The target is an S1 motif domain-containing protein from Halobacteroidaceae.

Target sequence: MVEAGDVLEGIVLEVKEKTAVIKFGNKAIEAKVLVDLKVGERVKVKVKGFYNGQLVLKVLKRKDDSGLIDFRV

Starting nanobody, numbered sequentially along the chain: QVQLQESGGGLVQAGGSLRLSCAASGGSISNYAMAWFRQAPGKAREFAAGISSSGRITDYEDSVKGRFTISRDNAKNTMYLQMNSLKPEDTAVYYCAAEEQIIVTGGFHPGIFDYWGKGTQVTVSS

Folding the sequences together gives this model.
């Protein structure tokens, strides 16, 4: 199980109107997003915590296709 | 750090309209997801509407869908809530909230957001 403060890396498998399917390790989740994601995008997230039993993730940085990590924002 | 201030609340007859504004200062909202929450007398603070940092993604509580429209103007550092066809049940203190880009597996709980305005009263008379 994930805990607050954990950092995860995922890959966006599908983008819908208000949700995205994101794979973290060998599990995929469908989540509501208030961030614009693209299919195939890698995202680095930090577990903010659980609120009413719901997992909340904060986007730290997005890796581009070159594998470089931008720690700004 | 960003500071938020709501305006535009007031007294309005049922069926009427109001437009709320949330002006930000001390930082840009361009990288923030933003939302409106409302708290009716004797109730918990509840999600009403949310908007992504770009404005492309919006979400609404079912009771306000089709009547409320959330929008933002990042150049003016301001978020808006257009409230149409108001009902007495919409009477509440309305709060704007902001948080850096977020992904949630369920609903939007107030605890998700670190930045809050002080609230603006909306009263809808029958």
């Amino acid at each position: 199980m994930v805990e607050a403060g954990d950092v995860l890396e995922g890959i966006v498998l599908e983008v819908k109107e208000k949700t995205a399917v994101i794979k973290f390790g060998n599990k995929a989740i469908e989540a509501k997003v208030l961030v614009d994601l693209k299919v195939g995008e890698r995202v680095k997230v930090k577990v903010k915590g659980f609120y009413n039993g719901q997992l909340v993730l904060k986007v730290l940085k997005r890796k581009d296709d070159s594998g470089l990590i931008d720690f700004r924002v | 750090q960003v500071q938020l201030q709501e305006s535009g609340g007031g007294l309005v007859q049922a069926g009427g309209s109001l437009r709320l504004s949330c002006a930000a200062s001390g930082g840009s909202i361009s990288n923030y997801a933003m939302a409106w929450f409302r708290q009716a007398p004797g109730k918990a603070r509840e999600f009403a509407a949310g908007i992504s940092s770009s404005g492309r993604i919006t979400d609404y509580e079912d009771s306000v869908k089709g009547r409320f429209t959330i929008s933002r103007d990042n150049a003016k550092n301001t978020m808006y809530l257009q409230m149409n066809s108001l009902k007495p049940e919409d009477t509440a203190v309305y709060y704007c909230a902001a948080e850096e880009q977020i992904i949630v597996t369920g609903g939007f709980h107030p605890g998700i957001f670190d930045y809050w305005g002080k609230g603006t009263q909306v009263t809808v008379s029958s």

All structures and binding outcomes here are computed predictions, with no experiment behind them.

## Trial 1: S53→G + T105→P

The binder's S53, in CDR2, only grazes target L34, while T105, in CDR3, rests against target L55 and hydrogen-bonds to its backbone. What do glycine and proline do here?

Together they are expected to leave affinity about the same. G53 still grazes L34, and P105 loses the hydrogen bonds but packs against target A31 and L55, which may compensate. The starting design remains the baseline, the best design so far.

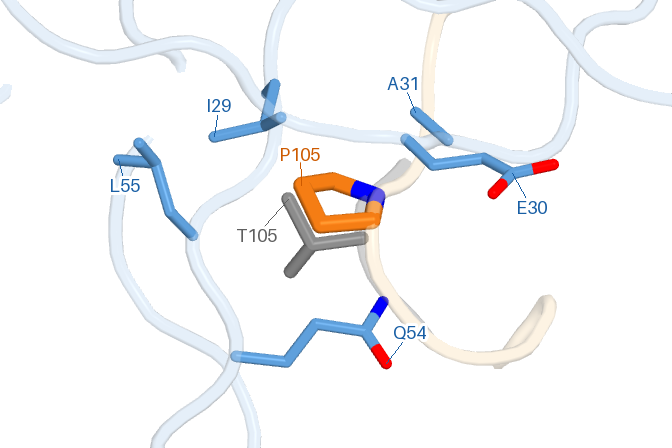
T105→P near target A31, Q54 and L55, with the old side chain gray, the new one orange and target residues blue. Here and below, any dashes link polar atoms that lie close in one sampled model; the text follows the consensus of the predictions, so the two can differ.

## Trial 2: I112→L

In CDR3, I112 leans on target V56, and its backbone hydrogen-bonds to target K48. Does it matter where the side chain branches?

Predicted affinity hardly moves. Leucine preserves both contacts, although binder I102 stops packing against target L34. The baseline stays.

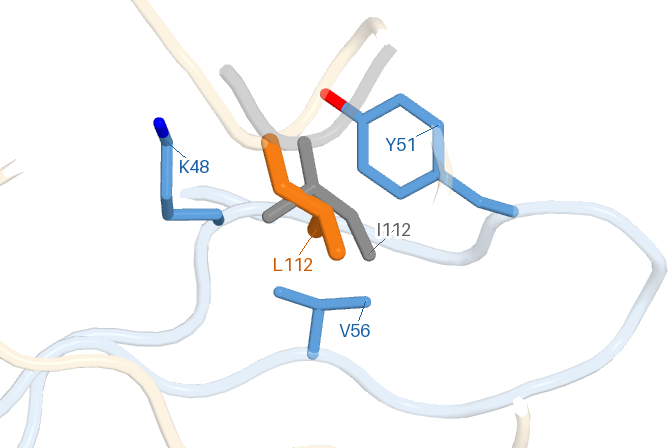
I112→L beside target K48, Y51 and V56.

## Trial 3: G111→I

The binder's neighboring G111 just brushes target K48 and Y51. What happens when it gains a hydrophobic side chain?

No real change in affinity is expected, and glycine stays. Isoleucine only skims K48, so it apparently finds little surface to bury.

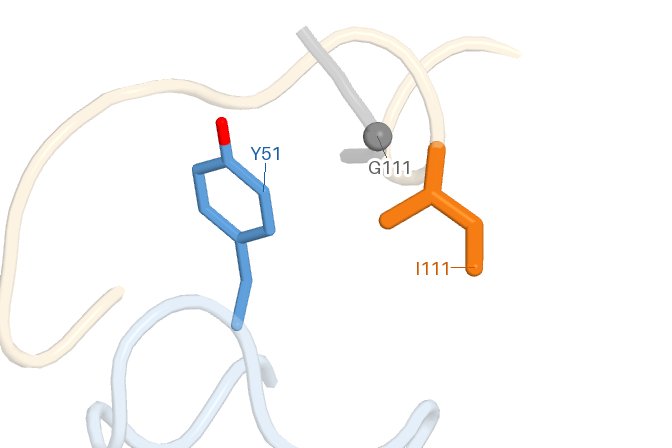
G111→I with target Y51.

## Trial 4: G111→R + I112→F

What if both binder positions grow, given that G111 lies loosely by target K48 and Y51, and I112 contacts K48 and V56?

The pair is expected to match the baseline's affinity and is not kept. Both new side chains pack against Y51, and F112 retains V56. Losing the K48 hydrogen bond and binder I102's packing with target L34 may offset the gains.

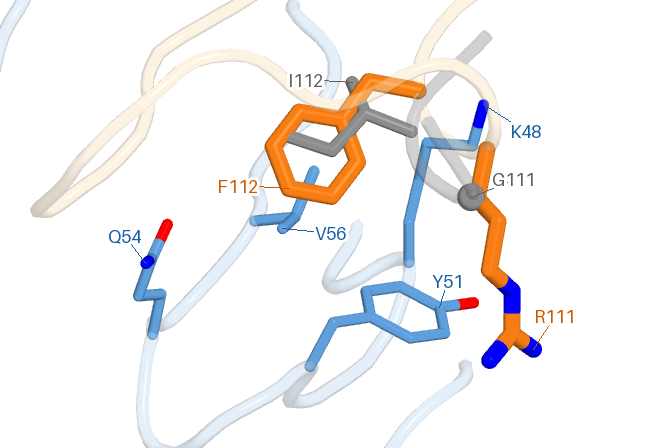
G111→R + I112→F among target K48, Y51, Q54 and V56.

## Trial 5: V104→E + F108→W

In CDR3, V104 pairs its backbone with that of target K32 and touches target V56, while F108 lies against target K32 and L34. How do a charge and a larger ring fare?

They are expected to reduce affinity and are dropped. The nanobody has no reliably predicted placement, so new contacts cannot be read. A charge beside V56 or crowding by tryptophan could be responsible.

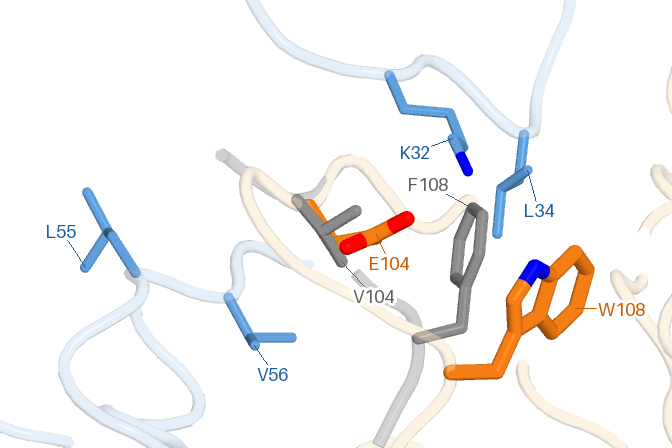
V104→E + F108→W with target K32, L34, L55 and V56.

## Trial 6: R56→N

R56, in CDR2, makes only glancing contact with target D36. Does its positive charge count?

Apparently very little, since predicted affinity holds level. Asparagine sits just as loosely by D36, and the baseline is unchanged.

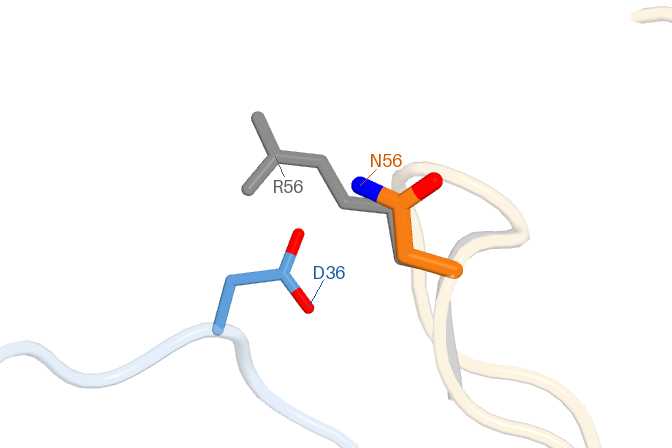
R56→N near target D36.

## Trial 7: R56→G + D114→K

Binder R56 grazes target D36, and D114, in CDR3, forms a salt bridge with target K48. What follows from removing one side chain and reversing the other's charge?

Affinity is expected to stay similar, so neither mutation is kept. G56 still grazes D36, while K114 has no lasting partner. Binder S52 gains a hydrogen bond to D36 as T58 loses one to target K18. The salt bridge seems dispensable in this combination.

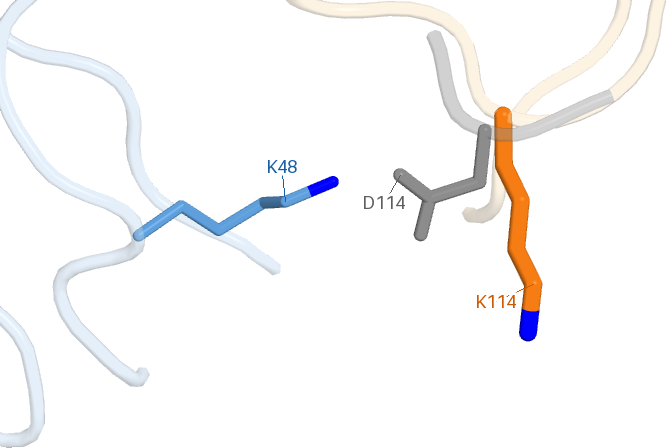
D114→K near target K48.

## Trial 8: V104→K

Binder V104 sits against target V56, with its backbone bonded to target K32. What does lysine alone do there?

It is expected to reduce affinity sharply, and valine stays. Again no dependable bound arrangement emerges. With trial 5, this suggests that the site suits neither charge, probably because burying one costs its contact with water.

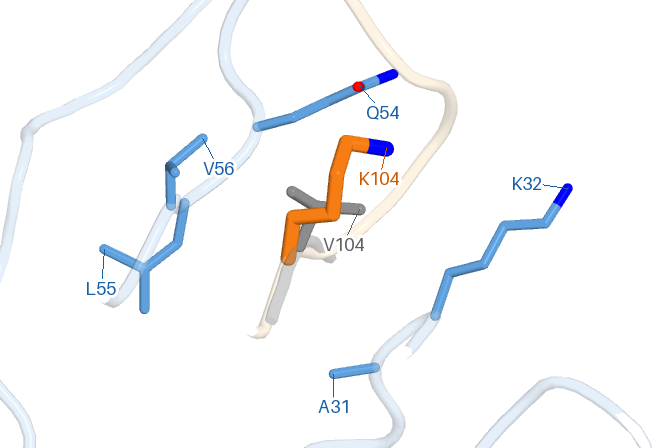
V104→K with target A31, K32, L55 and V56.

## Trial 9: D59→Y

D59, in CDR2, forms a salt bridge with target K32. What comes of trading it for an aromatic ring?

This mutation is expected to enhance affinity greatly, and it joins the baseline. Y59 hydrogen-bonds to the backbones of target K18 and V33 and packs against K18, K32 and L34. Binder G106 also gains a backbone hydrogen bond to K32, and I112 meets target Y51. Tyrosine probably fits because its ring covers leucine and the lysines' hydrocarbon stems while its hydroxyl reaches the backbone.

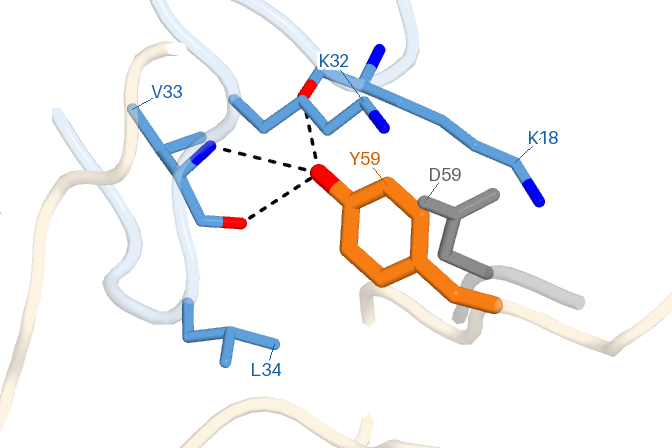
D59→Y among target K18, K32, V33 and L34.

## Trial 10: V104→S

Binder V104 has so far offered a backbone bond to target K32 and a nonpolar side chain near V56. Can small, uncharged serine stand in?

A large reduction in affinity is predicted, so valine remains. Serine keeps the backbone bond, while binder G107 loses one to target Q54. Taken with glutamate and lysine, this suggests that the position needs nonpolar bulk as well as neutrality.

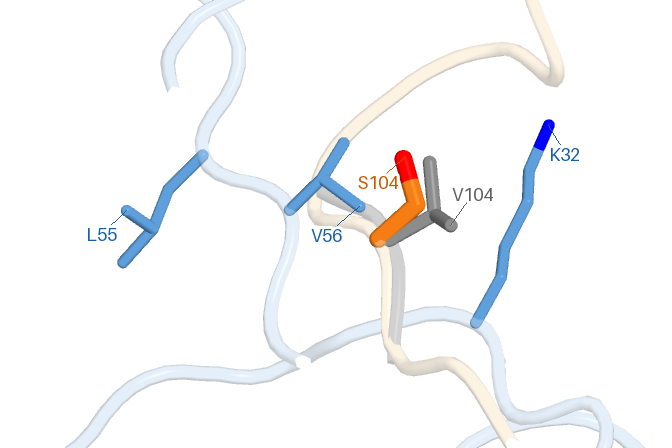
V104→S beside target K32, L55 and V56.

## Trial 11: E100→D + Q101→E

In CDR3, E100 packs against target K58 and forms a salt bridge with it. Binder Q101 touches target V35 and V59 and pairs with the V59 backbone. Do two conservative mutations register?

They are expected to enhance affinity, and both enter the baseline. Their own contacts persist. Binder V104 now packs against target K32, T105 trades L55 packing for a hydrogen bond to target Q54, and G107 loses its Q54 bond. A shorter acid or extra negative charge near K58 may help, but neither mutation can be credited alone.

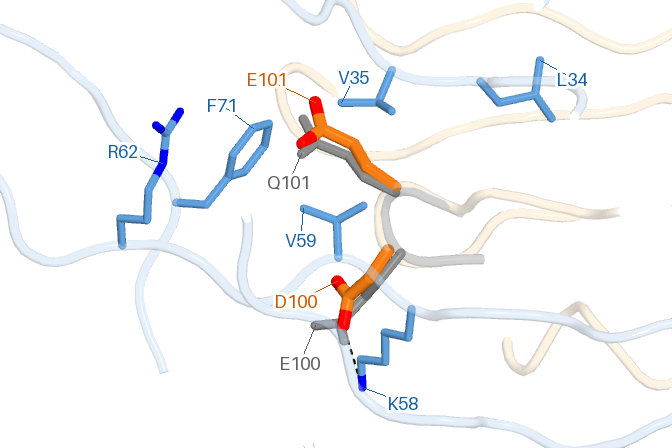
E100→D + Q101→E near target V35, K58, V59 and R62.

## Trial 12: S53→L + D100→W

Binder S53 skims target L34, and D100 holds target K58 through packing and a salt bridge. What does hydrophobic bulk bring to these positions?

The pair is expected to reduce affinity heavily and is discarded. L53 still only skims L34, and W100 lies against target K58 and R72 without the bridge. Binder E99 loses its bridge to target K48 and T105 its bond to Q54, though E101 and G107 gain links to target R62 and Q54, respectively. The lost charge pairs are a plausible cause, but leucine's share is not isolated.

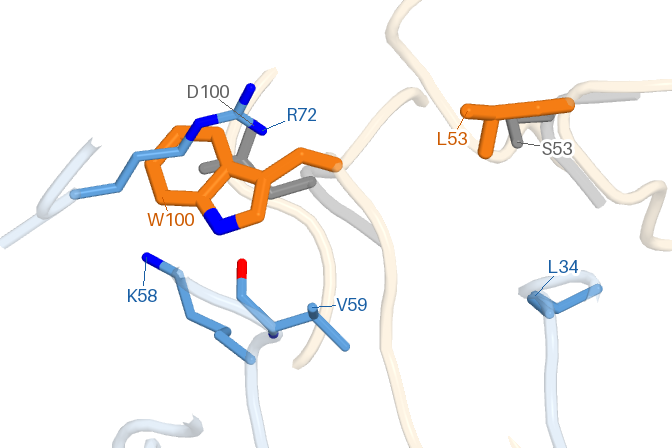
S53→L + D100→W with target L34, K58, V59 and R72.

## Trial 13: Y59→D

Binder Y59 contacts target K18, K32, V33 and L34. With CDR3 now altered, what does restoring aspartate do?

The reversal is expected to reduce affinity, so tyrosine stays. D59 regains the K32 salt bridge and touches K18, but lacks the backbone hydrogen bonds and L34 packing. Binder V104 and G106 also loosen their hold on K32. As in trial 9, tyrosine's broader fit appears to outweigh the charge pair.

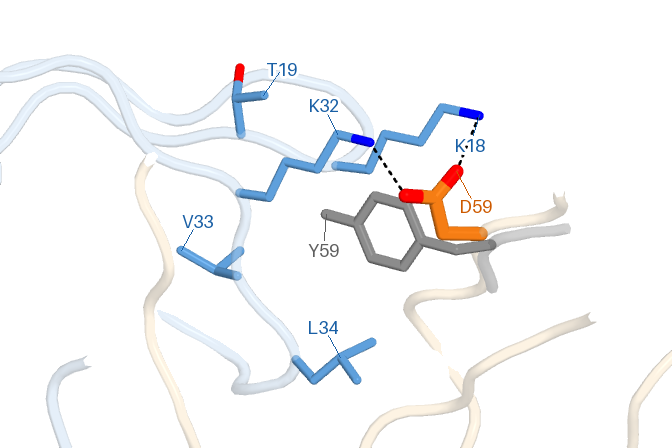
Y59→D among target K18, K32, V33 and L34.

## Trial 14: H109→V

H109, in CDR3, rests against target Y51. Does that contact need a ring?

Seemingly not, as expected affinity is about equal. Valine also reaches Y51, although binder V104 stops packing against target K32. The baseline keeps histidine.

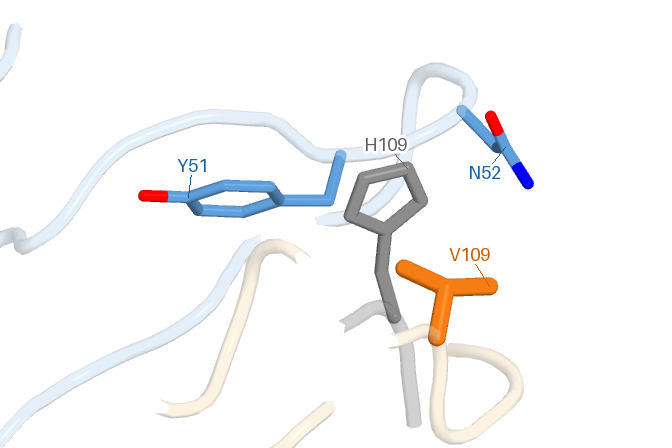
H109→V beside target Y51 and N52.

## Trial 15: E99→D

Binder E99, paired with target K58 at the start, forms a salt bridge with target K48 in the baseline. What happens if this acid is shortened like its neighbor?

Here shortening is expected to reduce affinity, and glutamate stays. D99 scarcely reaches K48, which suggests that the bridge needs the extra methylene.

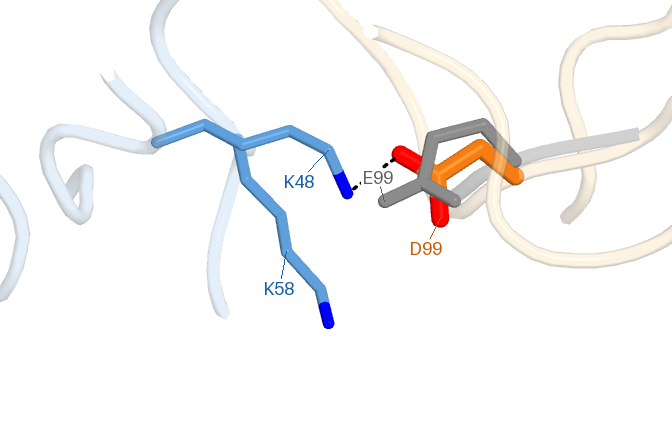
E99→D with target K48 and K58.

## Trial 16: G107→N

G107, in CDR3, lightly brushes target K32. What does asparagine change?

Predicted affinity is essentially unaltered, so glycine is retained. The N107 backbone hydrogen-bonds to target Q54, but binder T105 loses its own Q54 bond and V104 its K32 packing, perhaps an even trade.

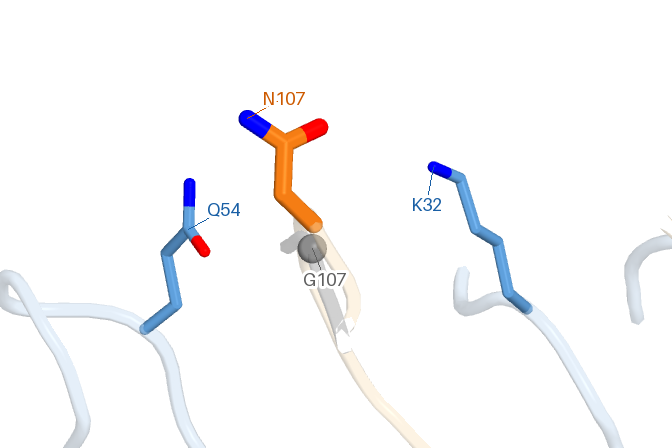
G107→N near target K32 and Q54.

## Trial 17: S53→R

Binder S53 has only marginal contact with target L34. Does a long, charged side chain make a difference?

Little effect on affinity is expected, and serine stays. Arginine finds no stable partner, suggesting a peripheral position. Elsewhere, binder I103 gains packing with target V35 and I57 loses it with target K18.

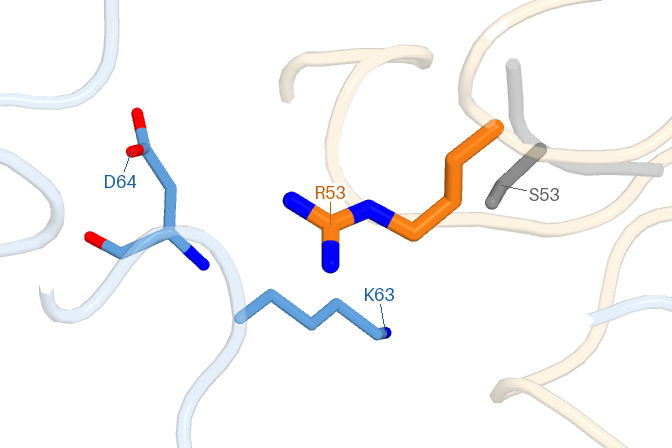
S53→R with target K63 and D64.

## What the target wants

The best design is the baseline from trial 11, carrying D59→Y + E100→D + Q101→E. Together these mutations are expected to enhance affinity greatly over the start.

Final sequence: QVQLQESGGGLVQAGGSLRLSCAASGGSISNYAMAWFRQAPGKAREFAAGISSSGRITYYEDSVKGRFTISRDNAKNTMYLQMNSLKPEDTAVYYCAAEDEIIVTGGFHPGIFDYWGKGTQVTVSS

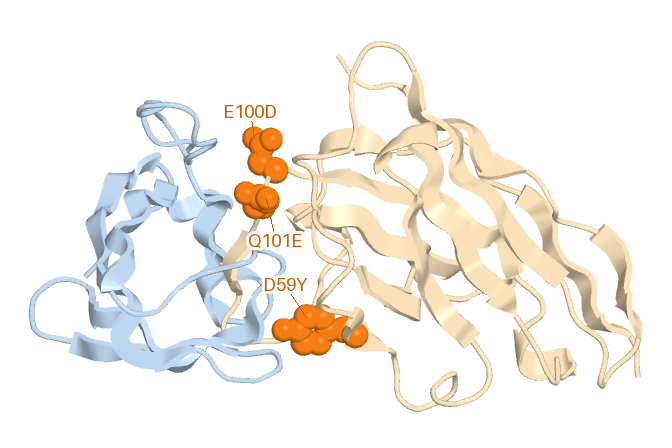
The whole final complex, with the target pale blue, the binder pale orange and the side chains of D59→Y + E100→D + Q101→E as orange spheres.

The predictions favor a CDR3 whose residues 101 to 105 pair with the target backbone at K32, L34, L55, L57 and V59. Within that stretch, I103, never mutated here, fills a hydrophobic patch of target I22, V33, L57 and V59, and position 104 prefers nonpolar valine. In CDR2, they favor tyrosine at 59, combining packing and hydrogen bonds around target K18 and K32 to L34. Acids suit the target's other interface lysines: a long E99 for K48, and D100, introduced alongside E101, for K58.

They disfavor polar or charged residues at binder position 104, aspartate at 59 or 99, and probably tryptophan at 100. Binder positions 53, 56, 105, 107, 109, 111, 112 and 114 each tolerate some change, but without a predicted gain.